Interviewer: The target is an NADPH-dependent FMN reductase from Myxococcota: MKHVIAISGSVRAVSSTTALLRAVAHVARDHDVRVTFYDGMRELPWFDPDVADDDASDAVKQMRATLRDCDAVLFSTPEYAHGVPGVLKNALDWLVGSGELYAKRVAVLNASNRAKLAHESLVESLTVMGATIVVDAAMTVPLAGKALDADALARDADVAPVLERVVSALRG

The starting minibinder is: GRFRARVRSPEMREFYRDLLAAILAGNAGAPDVREVVLELFAEDSPEARQFRRDYREFVQIYLSGDKEELRRIEAEFE

Predicted complex (target, then binder):
């Protein structure tokens, strides 16, 4: 069984970004893929390049271990101020030099036509960090006007085919 | 330059050149480059830790948009 870690760039209680990832997780259950959300991003200290790997906080070490041990990582992000949210960028900065995303299979989804710059920036960052971008799963699936319930999205005529493709790509 | 002075092995200098070229091209490099990177990320040695600091710096210079600086570093290994 493949284990996928999902990372939402949104910390909001209700978010199309997070809802898209939950819909993938919902569909994945039927395809022998386990999706677990990483929810420690708010607990990370601000990135400091002078902190050696051994001196990193327990929160950073736990994030690194979680990502090292999984088969793939699934990202989605909203766009704040024409960029990746600060909380997500901070998490990525802690991962550049430690290598957990290097050669890691990564999918990047986008829930909004209004988040294209952040989406493109995230893909570029992950690519230069050495991640293997799963092309079939790197796409925009607009959720504007749709119910955000995972069951509803899994049955939605526009969204469901994308969720199936993403799960298939993550499974390998 | 300051990177070449620390990386004395001809084999490692060739590896750094190939890695910098991959980063400048916006990718992770050929399979042989990626294999060495994975080995260095897995190793717990002073040399591997220095590599991880260098790698972080190279990626950050690229992402800041300063490709000219990254090309100057690459040239140290020619």
């Amino acid at each position: 069984m493949k284990h996928v870690i999902a990372i939402s760039g949104s910390v909001r209680a209700v978010s199309s970004t997070t809802a898209l990832l939950r819909a993938v997780a919902h569909v994945a259950r039927d395809h022998d893929v386990r999706v677990t959300f990483y929810d420690g991003m708010r607990e990370l200290p601000w990135f400091d390049p002078d902190v050696a790997d051994d001196d990193a906080s327990d929160a950073v070490k736990q994030m690194r271990a979680t990502l090292r041990d999984c088969d793939a990582v699934l990202f989605s992000t909203p766009e704040y101020a024409h960029g990746v949210p600060g909380v997500l960028k901070n998490a990525l900065d802690w991962l550049v030099g430690s290598g957990e995303l290097y050669a890691k299979r990564v999918a990047v989804l986008n829930a909004s036509n209004r988040a294209k710059l952040a989406h493109e920036s995230l893909v570029e960052s992950l690519t230069v960090m050495g991640a293997t971008i799963v092309v079939d799963a790197a796409m925009t699936v607009p959720l504007a006007g749709k119910a955000l319930d995972a069951d509803a999205l899994a049955r939605d005529a526009d969204v469901a085919p994308v969720l199936e493709r993403v799960v298939s790509a993550l499974r390998g | 330059g300051r990177f070449r002075a620390r990386v004395r092995s001809p084999e490692m200098r060739e590896f750094y050149r190939d890695l910098l070229a991959a980063i400048l091209a916006g990718n992770a490099g050929a399979p042989d480059v990626r294999e060495v990177v994975l080995e260095l990320f897995a190793e717990d040695s002073p040399e591997a830790r220095q590599f991880r600091r260098d790698y972080r710096e190279f990626v950050q210079i690229y992402l800041s948009g300063d490709k000219e600086e990254l090309r100057r570093i690459e040239a140290e290994f020619e």

Designer: Every structure and effect described here comes from computational prediction, not measurement.

Interviewer: Does the binder variant p.Val37Tyr + p.Arg52Thr + p.Tyr55Ser show enhanced affinity over the starting template?

Designer: No, predicted affinity is greatly diminished. In the template, binder Val37 and Tyr55 rest against target Tyr102, and binder Arg52 forms a salt bridge with target Asp53. The variant has no reliable placement, perhaps because it gives up both an aromatic ring and a positive charge.

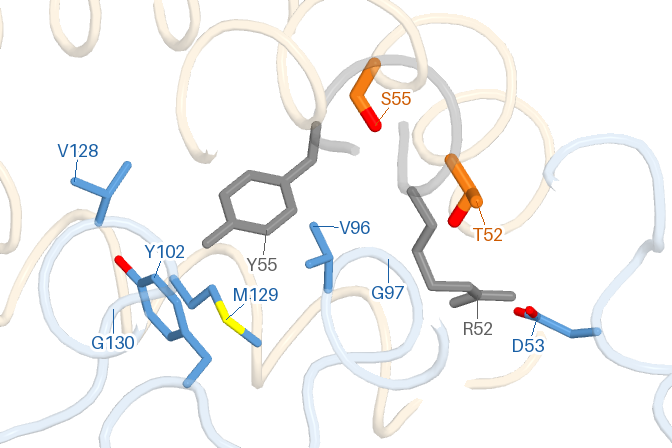
Edits p.Tyr55Ser + p.Arg52Thr are overlaid on the template's pose, with old side chains gray, new ones orange, and target residues including Asp53 and Tyr102 blue. Each close-up shows one of several predicted models, with close polar atoms joined by dashes; the discussion ignores those that don't recur across predictions.

Interviewer: Would p.Ala28Leu + p.Val37Ala make a stronger or a weaker candidate?

Designer: Much stronger, the prediction suggests, and it becomes the template. The binder's loop residue 28 loses its backbone hydrogen bond to target Tyr102 and only grazes target Thr127. In binder helix 2, Ala37 still meets target Tyr102, while binder Tyr55 and Val59 gain packing against target Met129. A smaller residue 37 may let the helices settle better, but neither edit is tested alone.

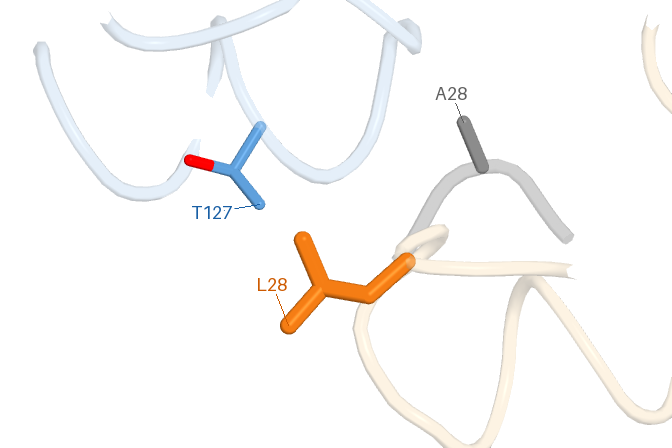
Edit p.Ala28Leu appears with target Thr127, the old binder overlaid on the new pose.

Interviewer: If p.Leu38Lys + p.Arg52Pro + p.Leu63Tyr were made, would binding suffer?

Designer: Yes, predicted binding would suffer badly, with no dependable pose. Binder Leu38 normally lies against target Tyr102 and Ala103, and binder Leu63 against target Glu124, Ser125 and Val128. Lysine brings charge to a nonpolar contact, while proline removes the salt bridge and may distort binder helix 3.

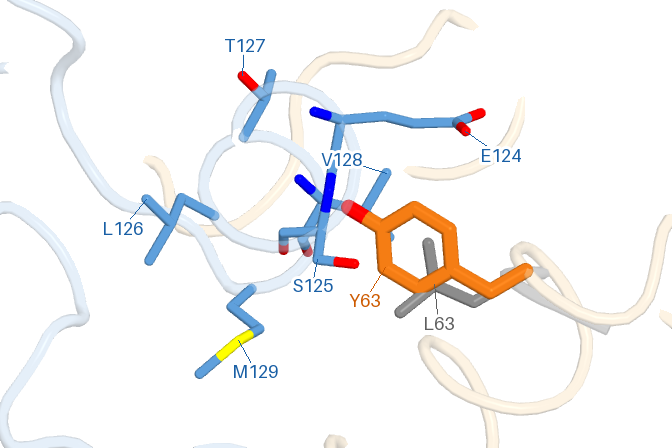
Edit p.Leu63Tyr is overlaid on the template's pose near target Glu124, Ser125 and Val128.

Interviewer: Does p.Arg34Val + p.Arg52Gln + p.Leu63His represent an improvement?

Designer: No, a large predicted regression. Arg34, in binder helix 2, contacts the target's Tyr102 and Ala103 and hydrogen-bonds to its Thr132 and Gly130 backbone. Valine cannot make those bonds, and glutamine at 52 cannot form a salt bridge. Either loss could matter, though the new contacts are uncertain.

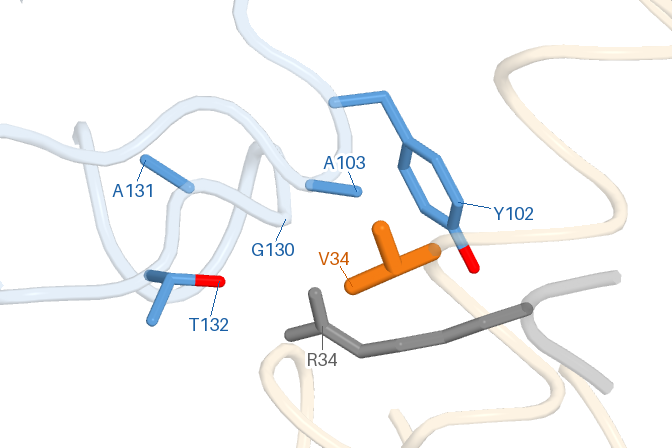
Edit p.Arg34Val is overlaid on the template's pose near target Tyr102, Gly130 and Thr132.

Interviewer: Would p.Asn27Gly + p.Arg52Lys + p.Gln60Phe bind more weakly than the template, or more strongly?

Designer: Far more weakly, by prediction. Binder Lys52 keeps the salt bridge, and binder Phe60 settles against target Phe47, Asp93 and Val96, where glutamine hardly reaches. But Gly27 loses the binder loop's hydrogen bond to the target's Val128 backbone, and packing against target Met129 disappears. Those losses may outweigh the added aromatic contact.

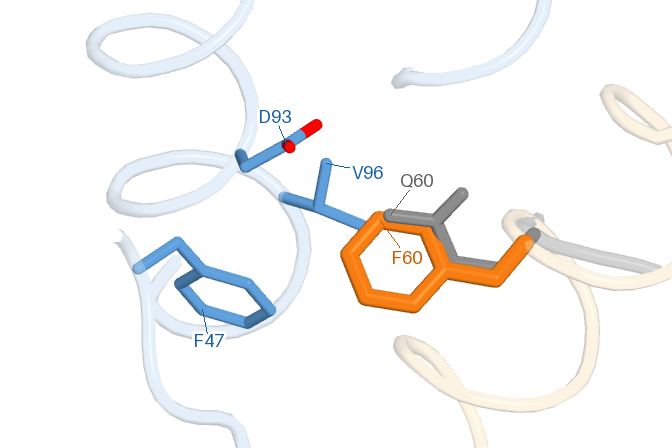
Edit p.Gln60Phe is shown with target Phe47, Asp93 and Val96.

Interviewer: Should I expect p.Leu28Val + p.Arg52Phe + p.Arg56Lys to boost binding?

Designer: No, expect a steep decline. The template's Arg56 lies along target Phe47, Pro49 and Val96 and hydrogen-bonds to the Pro49 backbone. Lysine keeps the charge but lacks arginine's broad, flat tip, and binder Phe52 cannot pair with target Asp53. No trustworthy pose emerges to test either explanation.

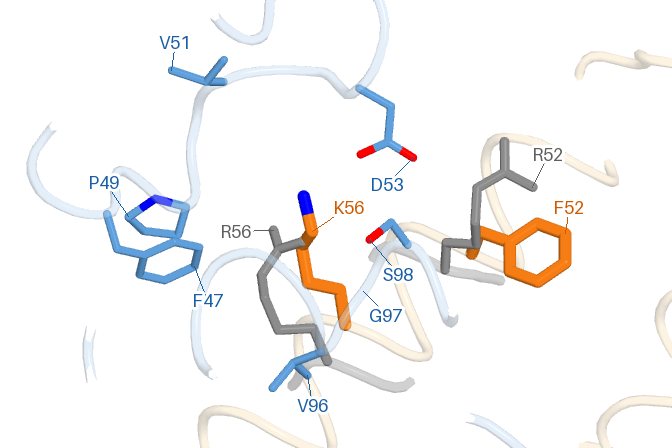
Edits p.Arg56Lys + p.Arg52Phe are shown with target Phe47, Pro49 and Asp53.

Interviewer: Does p.Asn27Leu + p.Arg34Leu + p.Gln60Val show enhanced affinity over the template?

Designer: No, computed affinity is sharply diminished, and the binder's position is unresolved. Binder Asn27 and Arg34 both hydrogen-bond to the target backbone, which leucine side chains cannot do. That seems a likelier cause than losing binder Gln60's faint contact.

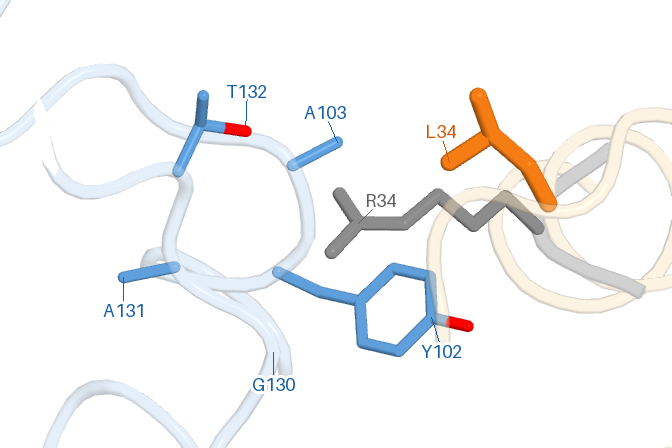
Edit p.Arg34Leu is shown with target Tyr102, Gly130 and Thr132.

Interviewer: Would p.Phe41Asp + p.Arg56Met be a stronger or a weaker candidate?

Designer: Much weaker, it seems from the prediction, which finds no convincing pose. Phe41, in binder helix 2, covers target Ser98, Gly99 and Tyr102, and a small, charged aspartate is probably a poor substitute. Methionine at binder position 56 offers a long side chain but lacks arginine's hydrogen-bond donors.

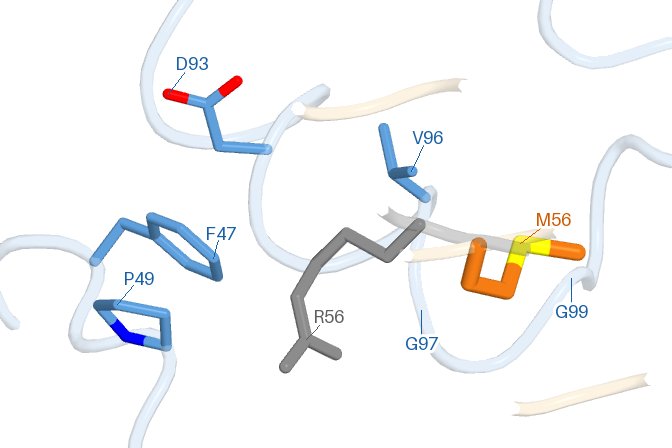
Edit p.Arg56Met is shown with target Phe47, Pro49 and Val96.

Interviewer: With p.Leu38Pro + p.Arg56Ile + p.Gln60Phe, would binding suffer?

Designer: Yes, modelled binding would suffer severely. Proline may disrupt binder helix 2 just where Leu38 meets target Tyr102 and Ala103. Isoleucine also cannot reproduce binder Arg56's bond to target Pro49. The variant cannot be placed reliably, so these remain inferences.

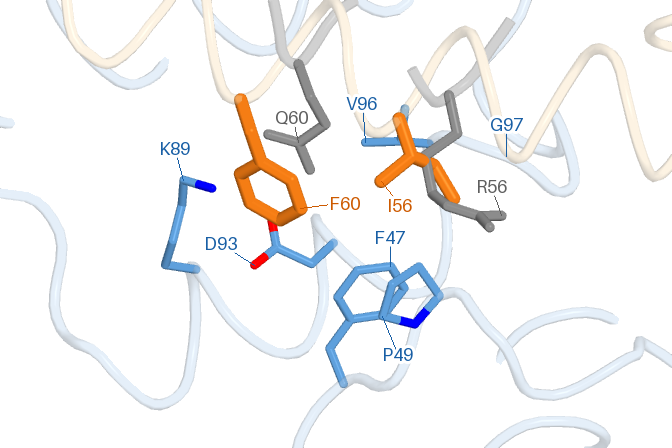
Edits p.Arg56Ile + p.Gln60Phe are shown with target Phe47, Pro49, Asp93 and Val96.

Interviewer: Is p.Asn27Ser + p.Leu38Phe + p.Phe41Leu an improvement?

Designer: No, a major predicted regression, without a clear pose. Swapping the binder's leucine and phenylalanine keeps both positions beside target Tyr102 nonpolar, so shape may matter as well as hydrophobicity. However, serine may also be too short for binder Asn27's bond to target Val128.

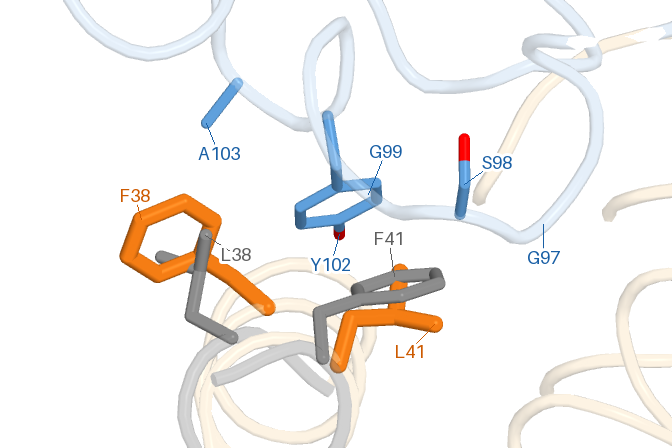
Edits p.Phe41Leu + p.Leu38Phe are shown with target Ser98, Gly99, Tyr102 and Ala103.

Interviewer: Would p.Asn27Leu + p.Tyr55Trp bind more weakly or more strongly?

Designer: Most likely far more weakly, as modelled. Tyr55, in binder helix 3, sits against target Tyr102 and Met129 and hydrogen-bonds to the target backbone at Val128 and Met129. Tryptophan may be too bulky there, while leucine removes binder Asn27's bond to the same stretch. The new arrangement is too uncertain to interpret.

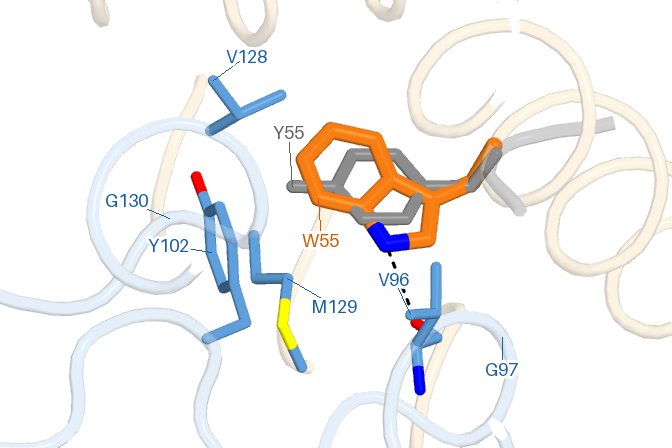
Edit p.Tyr55Trp is shown with target Tyr102, Val128 and Met129.

Interviewer: Should I expect a boost from p.Arg52Lys + p.Glu76Arg?

Designer: No, expect essentially no change, so the template stays. Binder Lys52 preserves the salt bridge with target Asp53, suggesting that either positive residue serves. Position 76, in binder helix 4, has no consistent target contact before or after. Some packing against target Ala103 and Met129 is lost without an evident net cost.

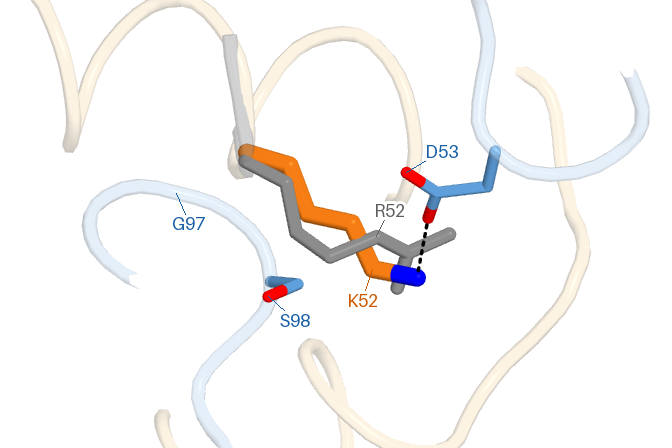
Edit p.Arg52Lys is shown with target Asp53, Gly97 and Ser98.

Interviewer: Does p.Asn27Val + p.Arg34Phe show enhanced affinity?

Designer: No, predicted affinity is greatly diminished, and no credible pose forms. Nonpolar side chains again replace the binder's hydrogen-bonding partners for target Val128, Gly130 and Thr132. This edge of the site appears to prefer polar groups, though the two edits cannot be separated.

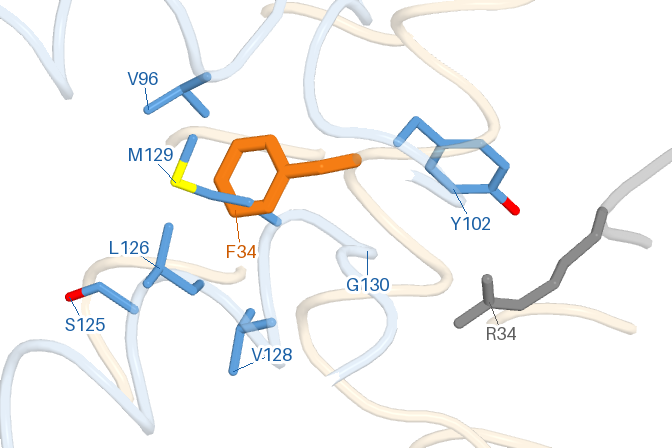
Edit p.Arg34Phe is overlaid on the template's pose with target Tyr102, Met129 and Gly130.

Interviewer: Would p.Asn27Leu + p.Arg56Gln make a stronger or a weaker candidate?

Designer: A much weaker one, the prediction indicates. Binder Gln56 still lies against target Phe47 and Val96, but its hydrogen bond goes to the backbone of target Asp93 instead of Pro49. Binder Leu27 makes no lasting target contact. Every replacement of Asn27 so far accompanies a large predicted drop, which implicates it without isolating it.

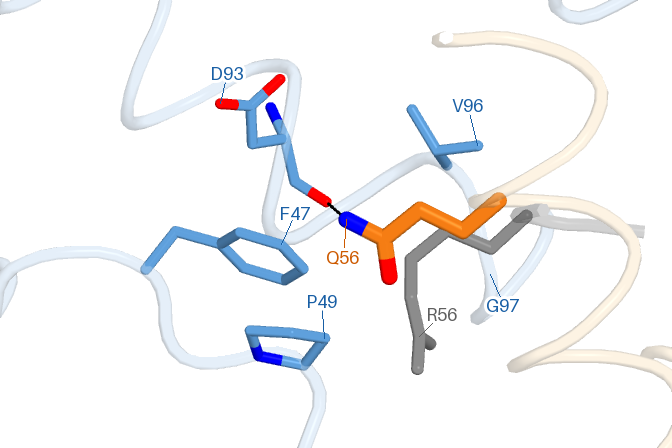
Edit p.Arg56Gln is shown with target Phe47, Pro49, Asp93 and Val96.

Interviewer: If p.Ile23Trp + p.Tyr55Trp + p.Gln60Leu were made, would binding suffer?

Designer: Yes, it is expected to suffer greatly. Ile23, in binder helix 1, only brushes target Val128, and binder Gln60 is similarly peripheral. Two tryptophans might crowd the surface around target Val128 and Met129, where binder Tyr55 fits, but there is no reliable pose to confirm that.

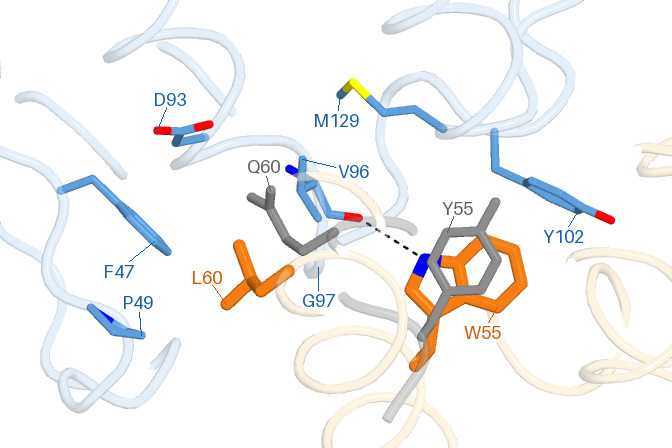
Edits p.Tyr55Trp + p.Gln60Leu are shown with target Asp93, Val96, Tyr102 and Met129.

Interviewer: Does p.Arg52Lys + p.Tyr55Phe represent an improvement?

Designer: No, a predicted regression. Binder Lys52 retains the salt bridge, and binder Phe55 keeps the ring against target Tyr102 and Met129, but the tyrosine's hydrogen bonds are gone. Since lysine seems tolerated, the missing hydroxyl may be a cost in this template, even though binder Leu28 gains a backbone bond to target Tyr102.

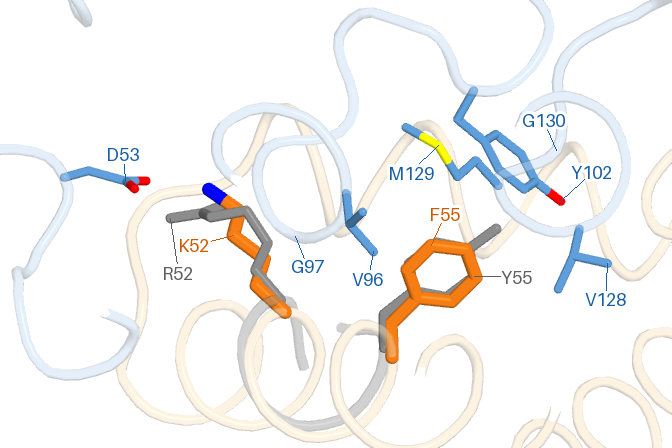
Edits p.Tyr55Phe + p.Arg52Lys are shown with target Asp53, Tyr102, Val128 and Met129.

Interviewer: Would p.Leu28Ala + p.Tyr55Phe + p.Ser64Ala bind more weakly than the template, or more strongly?

Designer: Much more strongly, by prediction, and all three edits are kept. The binder's restored Ala28 hydrogen-bonds through its backbone to target Tyr102 and the target's Val128 backbone. Binder Phe55 again lacks the hydroxyl bonds, but now reaches target Val96 as well as Tyr102 and Met129. Binder position 64 has no regular target contact either way, though alanine generally favors helices. Phenylalanine's value may therefore depend on its neighbors, and no single edit can take the credit.

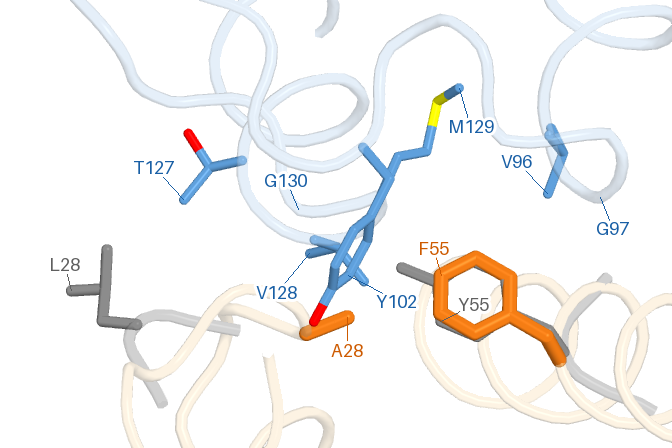
Edits p.Tyr55Phe + p.Leu28Ala are shown with target Val96, Tyr102, Val128 and Met129.

Interviewer: Which variant ranks best overall?

Designer: That one, with predicted binding far above the start. Its net edits are p.Val37Ala + p.Tyr55Phe + p.Ser64Ala, giving: GRFRARVRSPEMREFYRDLLAAILAGNAGAPDVREVALELFAEDSPEARQFRRDFREFVQIYLAGDKEELRRIEAEFE

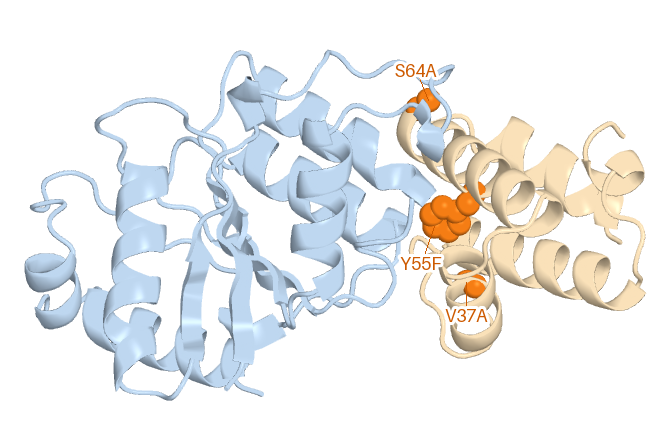
The final complex shows the target in pale blue and the binder in pale orange, with side chains that differ from the start as orange spheres.

Interviewer: What does this target want from a binder?

Designer: The predictions favor a closely fitted nonpolar surface around target Tyr102, built from the binder's small Ala37, aliphatic Leu38, and aromatic Phe41 and Phe55. Binder Val59, Tyr62 and Leu63 extend it over target Val128. In the binder loop, they favor Asn27 and, alongside Phe55, a small Ala28 whose backbone bonds to the target. They also favor keeping binder Arg34 and Arg56, with a positive residue at 52 facing target Asp53.

They disfavor binder variants with nonpolar replacements at 27 or 34, charge at 38 or 41, tryptophan at 55, or proline in the contacting helices. Because these edits come in combinations, each preference is an inference, and positions 28 and 55 show that the same residue can fare differently in different company.